# Minibinder replacements against ribosomal RNA large subunit methyltransferase H

Target sequence: MNITLITVGKLKEKYLKDAVNEYAKRLQKYCKLNIIELQDEKTPEKASLKEEKLIKEKEGEKILSSIKDNSYVVSMDLKGKMFSSEEFSAFIDDLGVRGNSSIDFVIGGSLGLSDAVLARANYKLCFSKMTFPHQLFRVMLLEQVYRAFRISRGEPYHK

Starting 64-residue binder: NEDDEPMGVLTEEEKRSLAELRAVGEKAGASEAEIEYMAQFLRNAGTPKAFKIMFKVFVNYLSQ

Predicted starting complex, target first:
Amino acid sequence: MNITLITVGKLKEKYLKDAVNEYAKRLQKYCKLNIIELQDEKTPEKASLKEEKLIKEKEGEKILSSIKDNSYVVSMDLKGKMFSSEEFSAFIDDLGVRGNSSIDFVIGGSLGLSDAVLARANYKLCFSKMTFPHQLFRVMLLEQVYRAFRISRGEPYHK
Amino acid sequence: NEDDEPMGVLTEEEKRSLAELRAVGEKAGASEAEIEYMAQFLRNAGTPKAFKIMFKVFVNYLSQ
């Protein structure tokens, strides 16, 4: 199974880069992981709603260009379906059983995802109603993907 | 491989790490909901190594 994480914004802090690298190492035995970091657009400190929409649209164009034609696209969105770790594991497994060999997880920049990206998404997912910075959120998503494979392989996650 | 060992009952070190996370979060002015979410995220880590990784991530984030 191929998993691609498409993100807007580059990691700046060493502790975040180290965490991403550790999860990439752990995921190697479960899937082929690719991480695509797209350059974010500059956001004015007091951007209008119109300016914010244009920024999201520009970032969205870069995201759409990075999505492979046959990928199942999961957008990370506060309005998305909330999953337990067990439900998320079953979701990934079911996609593989149904013949989806490539899953793209999409994380927008600080302003979120454009309407065009949301329309392309096959599924909208929410881990938490809380808002975290997108750089922290990508590390959290990688942990959730790691958990999902641990669960599906019968490698217990104690409860 | 030690890195792939499942999470068991939390060690005393991991319990101390959870207490430290709360202290750091409170000092940083993080909401109770944010602190509890991070704490639960750590309790549910897939391995002891994942716990350590995410603990460092959360503490560094809160200390900015």

The site on the methyltransferase is mostly helical. Its hydrophobic patch, including Met130, Phe132, Leu136 and Met140, meets the binder's second and third helices. The loop joining those helices faces a more polar region around target Arg26, Glu143, Tyr146 and Arg147.

All structures and binding changes here are computed predictions, not measurements. Each trial alters the template, meaning the best binder so far, and is compared with it.

## Trial 1: phenylalanine in place of Tyr37, isoleucine in place of Met38, aspartate in place of Asn60

The predicted effect is strongly negative. Without its hydroxyl, ring 37 in the second helix loses target Met130, although neighboring Ile38 settles against target Phe132. Position 60 still touches target Tyr15. These modest contact changes do not explain so large a drop.

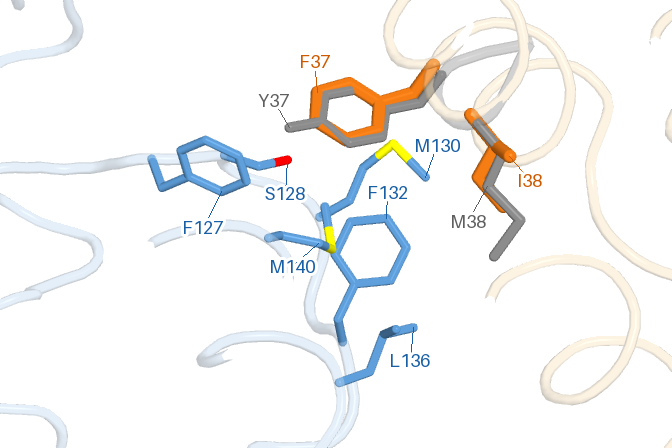
Phenylalanine in place of Tyr37 and isoleucine in place of Met38 near target Met130 and Phe132, with old side chains gray, new ones orange and target residues blue. Each close-up shows one of several predicted models, with close polar atoms joined by dashes; some don't hold up in repeat predictions, and the text doesn't count them.

## Trial 2: isoleucine in place of Phe41, serine in place of Ala45, threonine in place of Ile53

The modelled interaction gets much weaker. Position 41 loses its packing against target Met140 and its backbone hydrogen bond to Arg147, while loop position 45 loses its bond to target Tyr157. Thr53 keeps isoleucine's partners, so the missing aromatic ring may matter more.

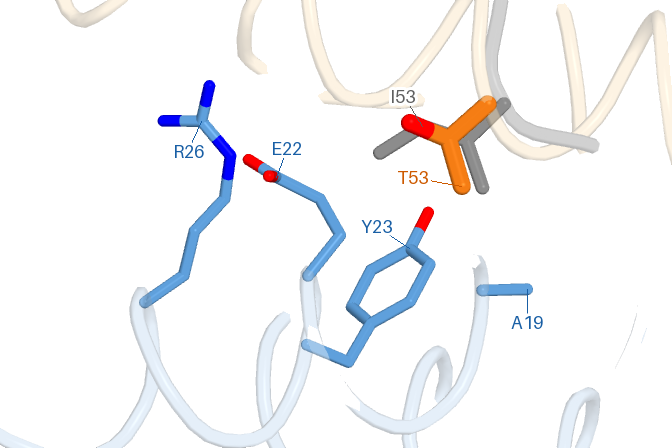
Threonine in place of Ile53, beside target Ala19, Glu22 and Tyr23.

## Trial 3: glutamate in place of Asp3

Predicted binding is essentially unchanged, and the template stays. Either acid in this N-terminal loop only grazes target Arg26, which may be why the extra length matters little.

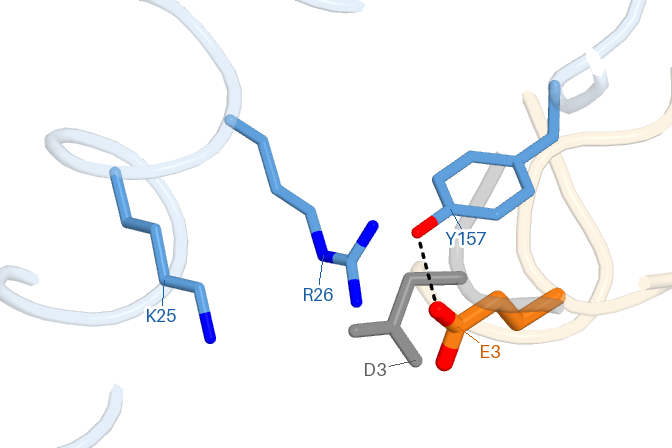
Glutamate in place of Asp3, near target Lys25 and Arg26.

## Trial 4: tyrosine in place of Pro6, aspartate in place of Ile53

This pair has a large negative predicted effect, and the binder cannot be placed reliably. In the template, Pro6 rests on target Pro156, and Ile53 on target Ala19, Glu22 and Tyr23. An aspartate there could repel Glu22, though neither replacement is tested alone.

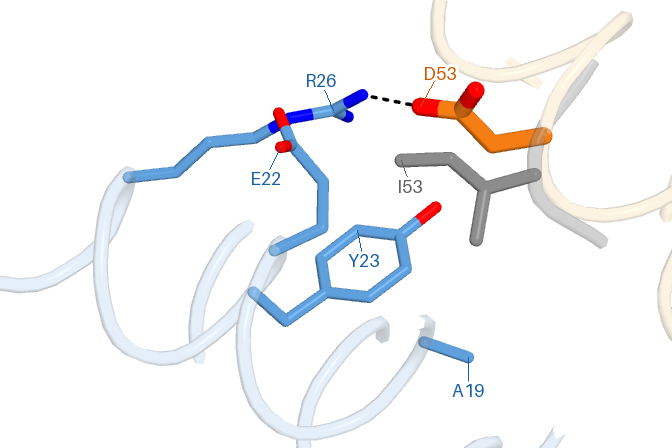
Aspartate in place of Ile53, with target Ala19, Glu22 and Tyr23.

## Trial 5: glutamate in place of Asp4, aspartate in place of Thr47

The modelled interaction gets stronger, and both replacements enter the template. Loop position 47 trades packing against target Tyr146 for a salt bridge with target Arg26, and binder Lys49 gains one with target Glu22. Position 4 lets go of target Lys29 and Arg150, so the new charge pairs seem the likelier source of the gain.

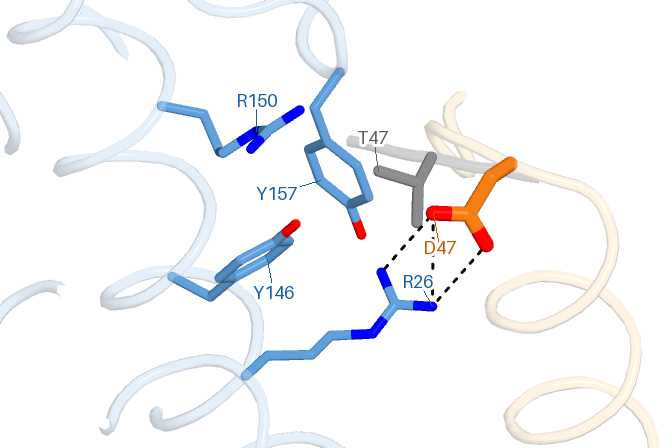
Aspartate in place of Thr47, among target Arg26, Tyr146 and Arg150.

## Trial 6: methionine in place of Glu34, alanine in place of Phe41, serine in place of Val57

Predicted binding weakens sharply, leaving no dependable model of the complex. The original residues lie against target Met130, Met140 and Tyr15, respectively. Shrinking two hydrophobic side chains probably removes support from both interface helices.

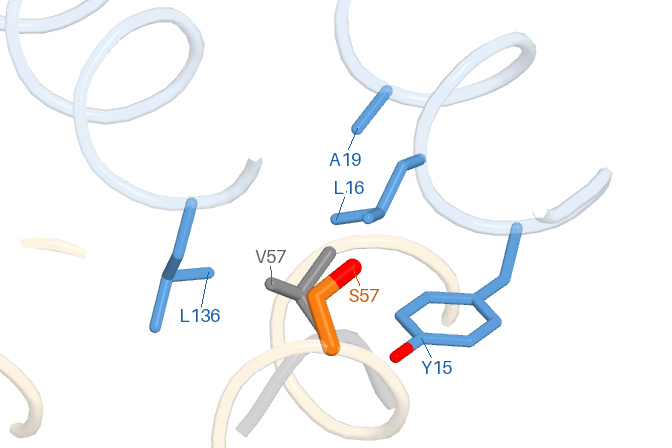
Serine in place of Val57, with target Tyr15 and Leu16.

## Trial 7: glutamine in place of Arg43, phenylalanine in place of Asp47

The predicted effect is negative and large. Phe47 lies against target Arg26, Tyr146 and Tyr157 but cannot form aspartate's salt bridge. Binder positions 43 and 45 also lose backbone hydrogen bonds to target Lys159, and the added packing apparently fails to compensate.

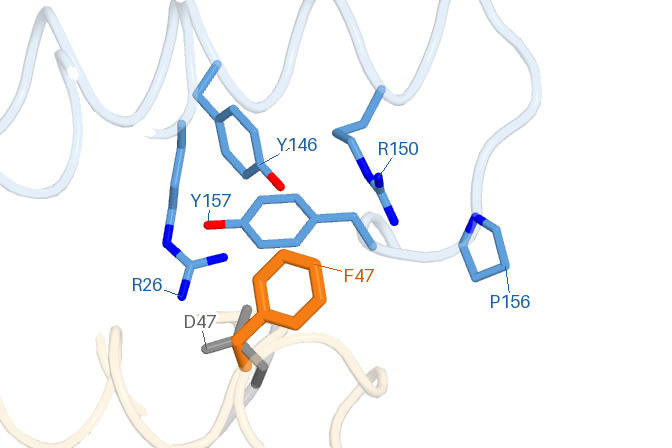
Phenylalanine in place of Asp47, near target Arg26, Tyr146 and Tyr157.

## Trial 8: phenylalanine in place of Asp47, serine in place of Ala50

Here the modelled interaction gets weaker. Phe47 again gives up the salt bridge, this time touching target Tyr146 and Arg150. Ser50 in the third helix hydrogen-bonds to target Arg26 and may soften the loss, although retaining binder Arg43 also distinguishes this trial from the previous one.

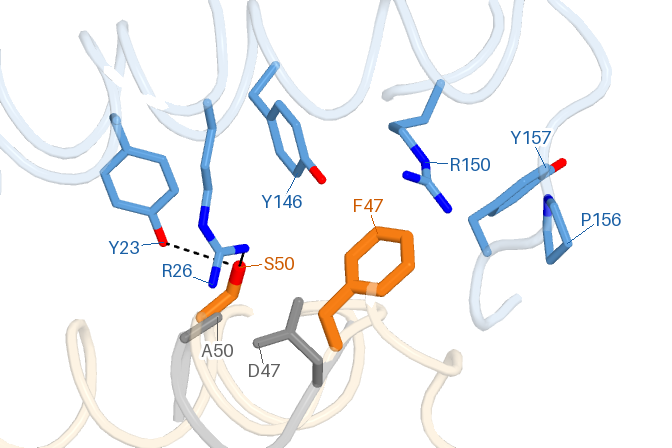
Phenylalanine in place of Asp47 and serine in place of Ala50, near target Arg26 and Tyr146.

## Trial 9: leucine in place of Asp47

On its own, this replacement has a strongly negative predicted effect. Leucine contacts target Tyr146 and Tyr157, but the salt bridge to target Arg26 and the backbone bonds to Lys159 disappear. Since leucine is branched like aspartate, the result suggests that charge matters here.

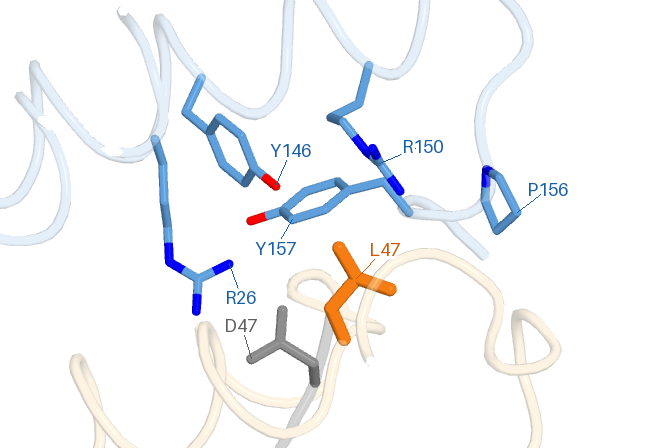
Leucine in place of Asp47, beside target Arg26, Tyr146 and Tyr157.

## Trial 10: arginine in place of Tyr37, leucine in place of Ala45

The predicted effect is negative. Tyrosine spans target Ser128, Met130, Phe132 and Met140, whereas arginine keeps only Phe132, plausibly because a charge suits this patch poorly. Leu45 reaches target Glu143, and the binder shifts, its Asp47 switching from target Arg26 to Arg150.

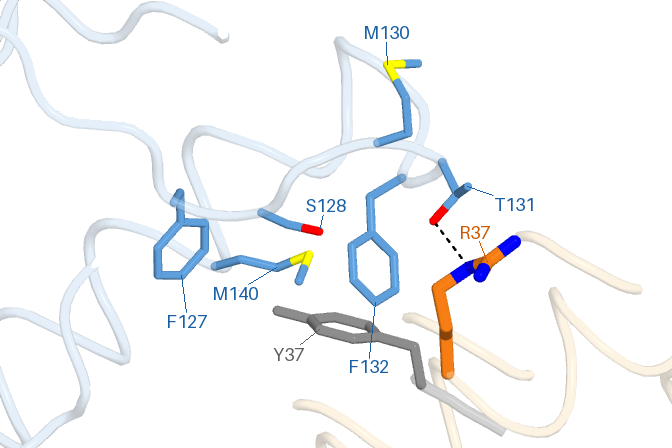
Arginine in place of Tyr37, near target Met130, Phe132 and Met140.

## Trial 11: alanine in place of Gly46

One added methyl group makes the modelled interaction stronger, and Ala46 joins the template. Glycine hardly reaches the target, while alanine nestles against its Tyr146, Arg147 and Arg150 and makes a backbone hydrogen bond to Glu143. Filling this space, and perhaps stiffening the loop, seems to outweigh the bonds lost to target Lys159.

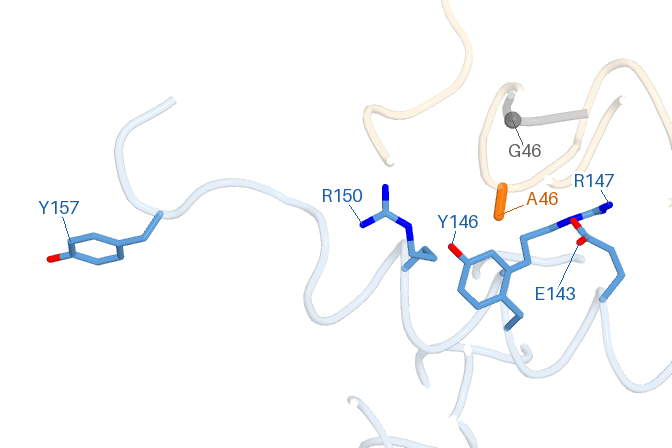
Alanine in place of Gly46, among target Glu143, Tyr146 and Arg147.

## Trial 12: aspartate in place of Glu4, arginine in place of both Pro48 and Lys49

The predicted effect is positive, and all three are carried forward. The restored Asp4 pairs with target Arg26, where glutamate pairs with target Lys29. Arg48 makes no lasting contact, and Arg49, like lysine, lies against target Arg26 despite their shared charge. The new salt bridge may offset that repulsion, but no replacement is isolated.

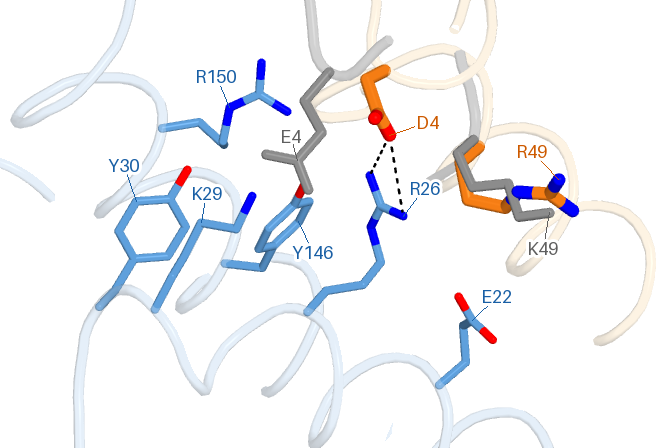
Aspartate in place of Glu4 and arginine in place of Lys49, near target Arg26 and Lys29.

## Trial 13: glutamine in place of Asn44, arginine in place of Ala46, tyrosine in place of Gln64

A much weaker modelled interaction follows. The three positions lose hydrogen bonds to target Arg147, Glu143 and Tyr15, respectively. Arg46 finds new packing but brings positive charge beside target Arg147 and Arg150, probably a poor match.

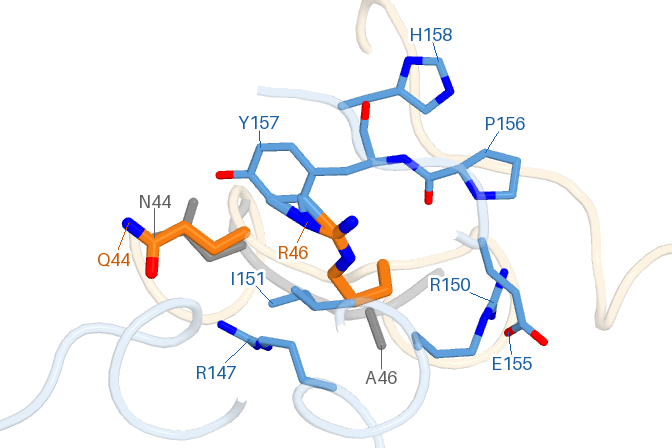
Arginine in place of Ala46 and glutamine in place of Asn44, near target Arg147 and Arg150.

## Trial 14: glutamine in place of Asp47, serine in place of Arg49

Together these have a negative predicted effect. The template's Asp47 now bridges both target Arg26 and Arg150, while neutral glutamine offers only hydrogen bonds and packing. Ser49 removes a like charge beside target Arg26, but binder Asp4 loses its links to both arginines. Hydrogen bonds appear to be an incomplete substitute for the salt bridges.

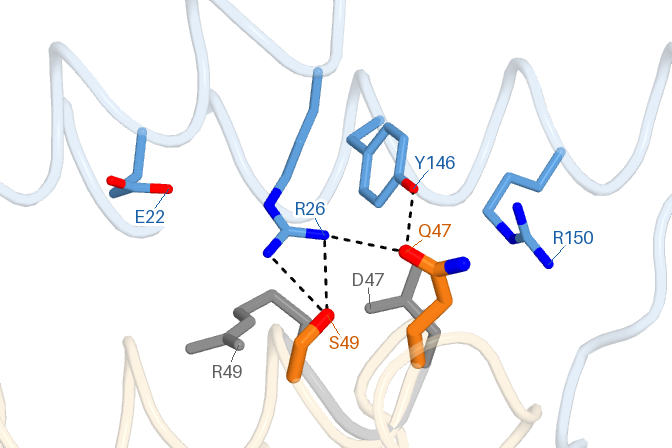
Glutamine in place of Asp47 and serine in place of Arg49, near target Arg26 and Arg150.

## Trial 15: asparagine in place of Glu34, phenylalanine in place of Tyr37, leucine in place of Ala50

The modelled interaction becomes far weaker. Position 34 loses target Phe132, and position 37 loses target Ser128. Leu50 adds contacts with target Tyr23, Arg26 and Tyr146, yet the binder shifts and its Asp4 and Ala46 lose their polar bonds. Leucine's bulk may contribute to that displacement.

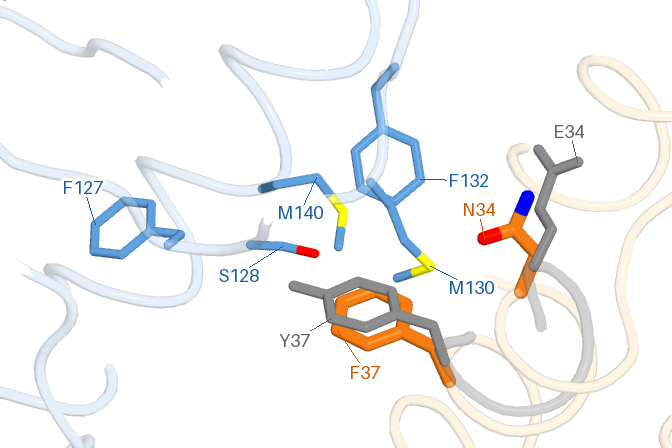
Phenylalanine in place of Tyr37 and asparagine in place of Glu34, near target Ser128, Met130 and Phe132.

## Trial 16: isoleucine in place of Ala28, serine in place of Ala50, phenylalanine in place of Tyr61

The predicted effect is neutral, so the template is kept. Position 28 in the first helix stays off the target, and Ser50 adds a hydrogen bond to target Glu143. Phe61 retains target Pro133 and Leu136, suggesting that the hydroxyl is dispensable there.

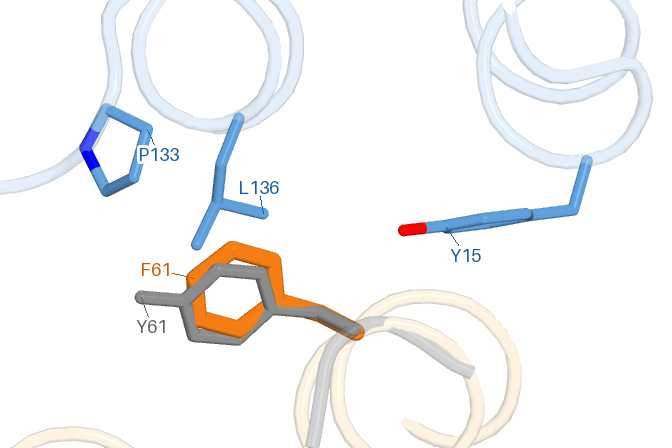
Phenylalanine in place of Tyr61, beside target Pro133 and Leu136.

## The resulting design and what the predictions favor

The best design comes from trial 12: NEDDEPMGVLTEEEKRSLAELRAVGEKAGASEAEIEYMAQFLRNAADRRAFKIMFKVFVNYLSQ

It differs from the start by Ala46, Asp47, Arg48 and Arg49. Its interface is modelled with confidence, and its predicted binding is far stronger.

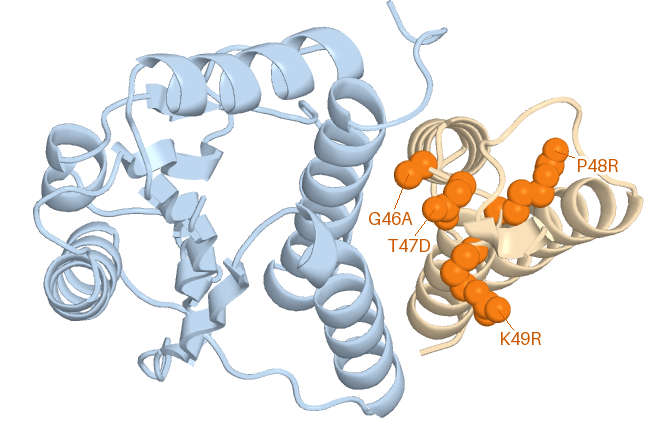
The whole final complex, with the target pale blue, the binder pale orange and side chains that differ from the start as orange spheres.

The predictions favor a binder with aspartate at 47, facing target Arg26 and Arg150, and a small alanine at 46. Single replacements support both choices. Binder Asp4 engages the same arginines, though its contribution is less certain.

Along the helices, the favored design covers the target's hydrophobic surface with aromatic Tyr37, Phe41, Phe58 and Tyr61 and nonpolar Ile53 and Met54, with phenylalanine apparently tolerated at 61. This evidence comes from combined replacements or contacts alone.

The predictions disfavor hydrophobic or neutral replacements of Asp47. More tentatively, they argue against arginine at 46, bulk at 50, polar residues at 53, replacing Tyr37 and removing the ring at 41.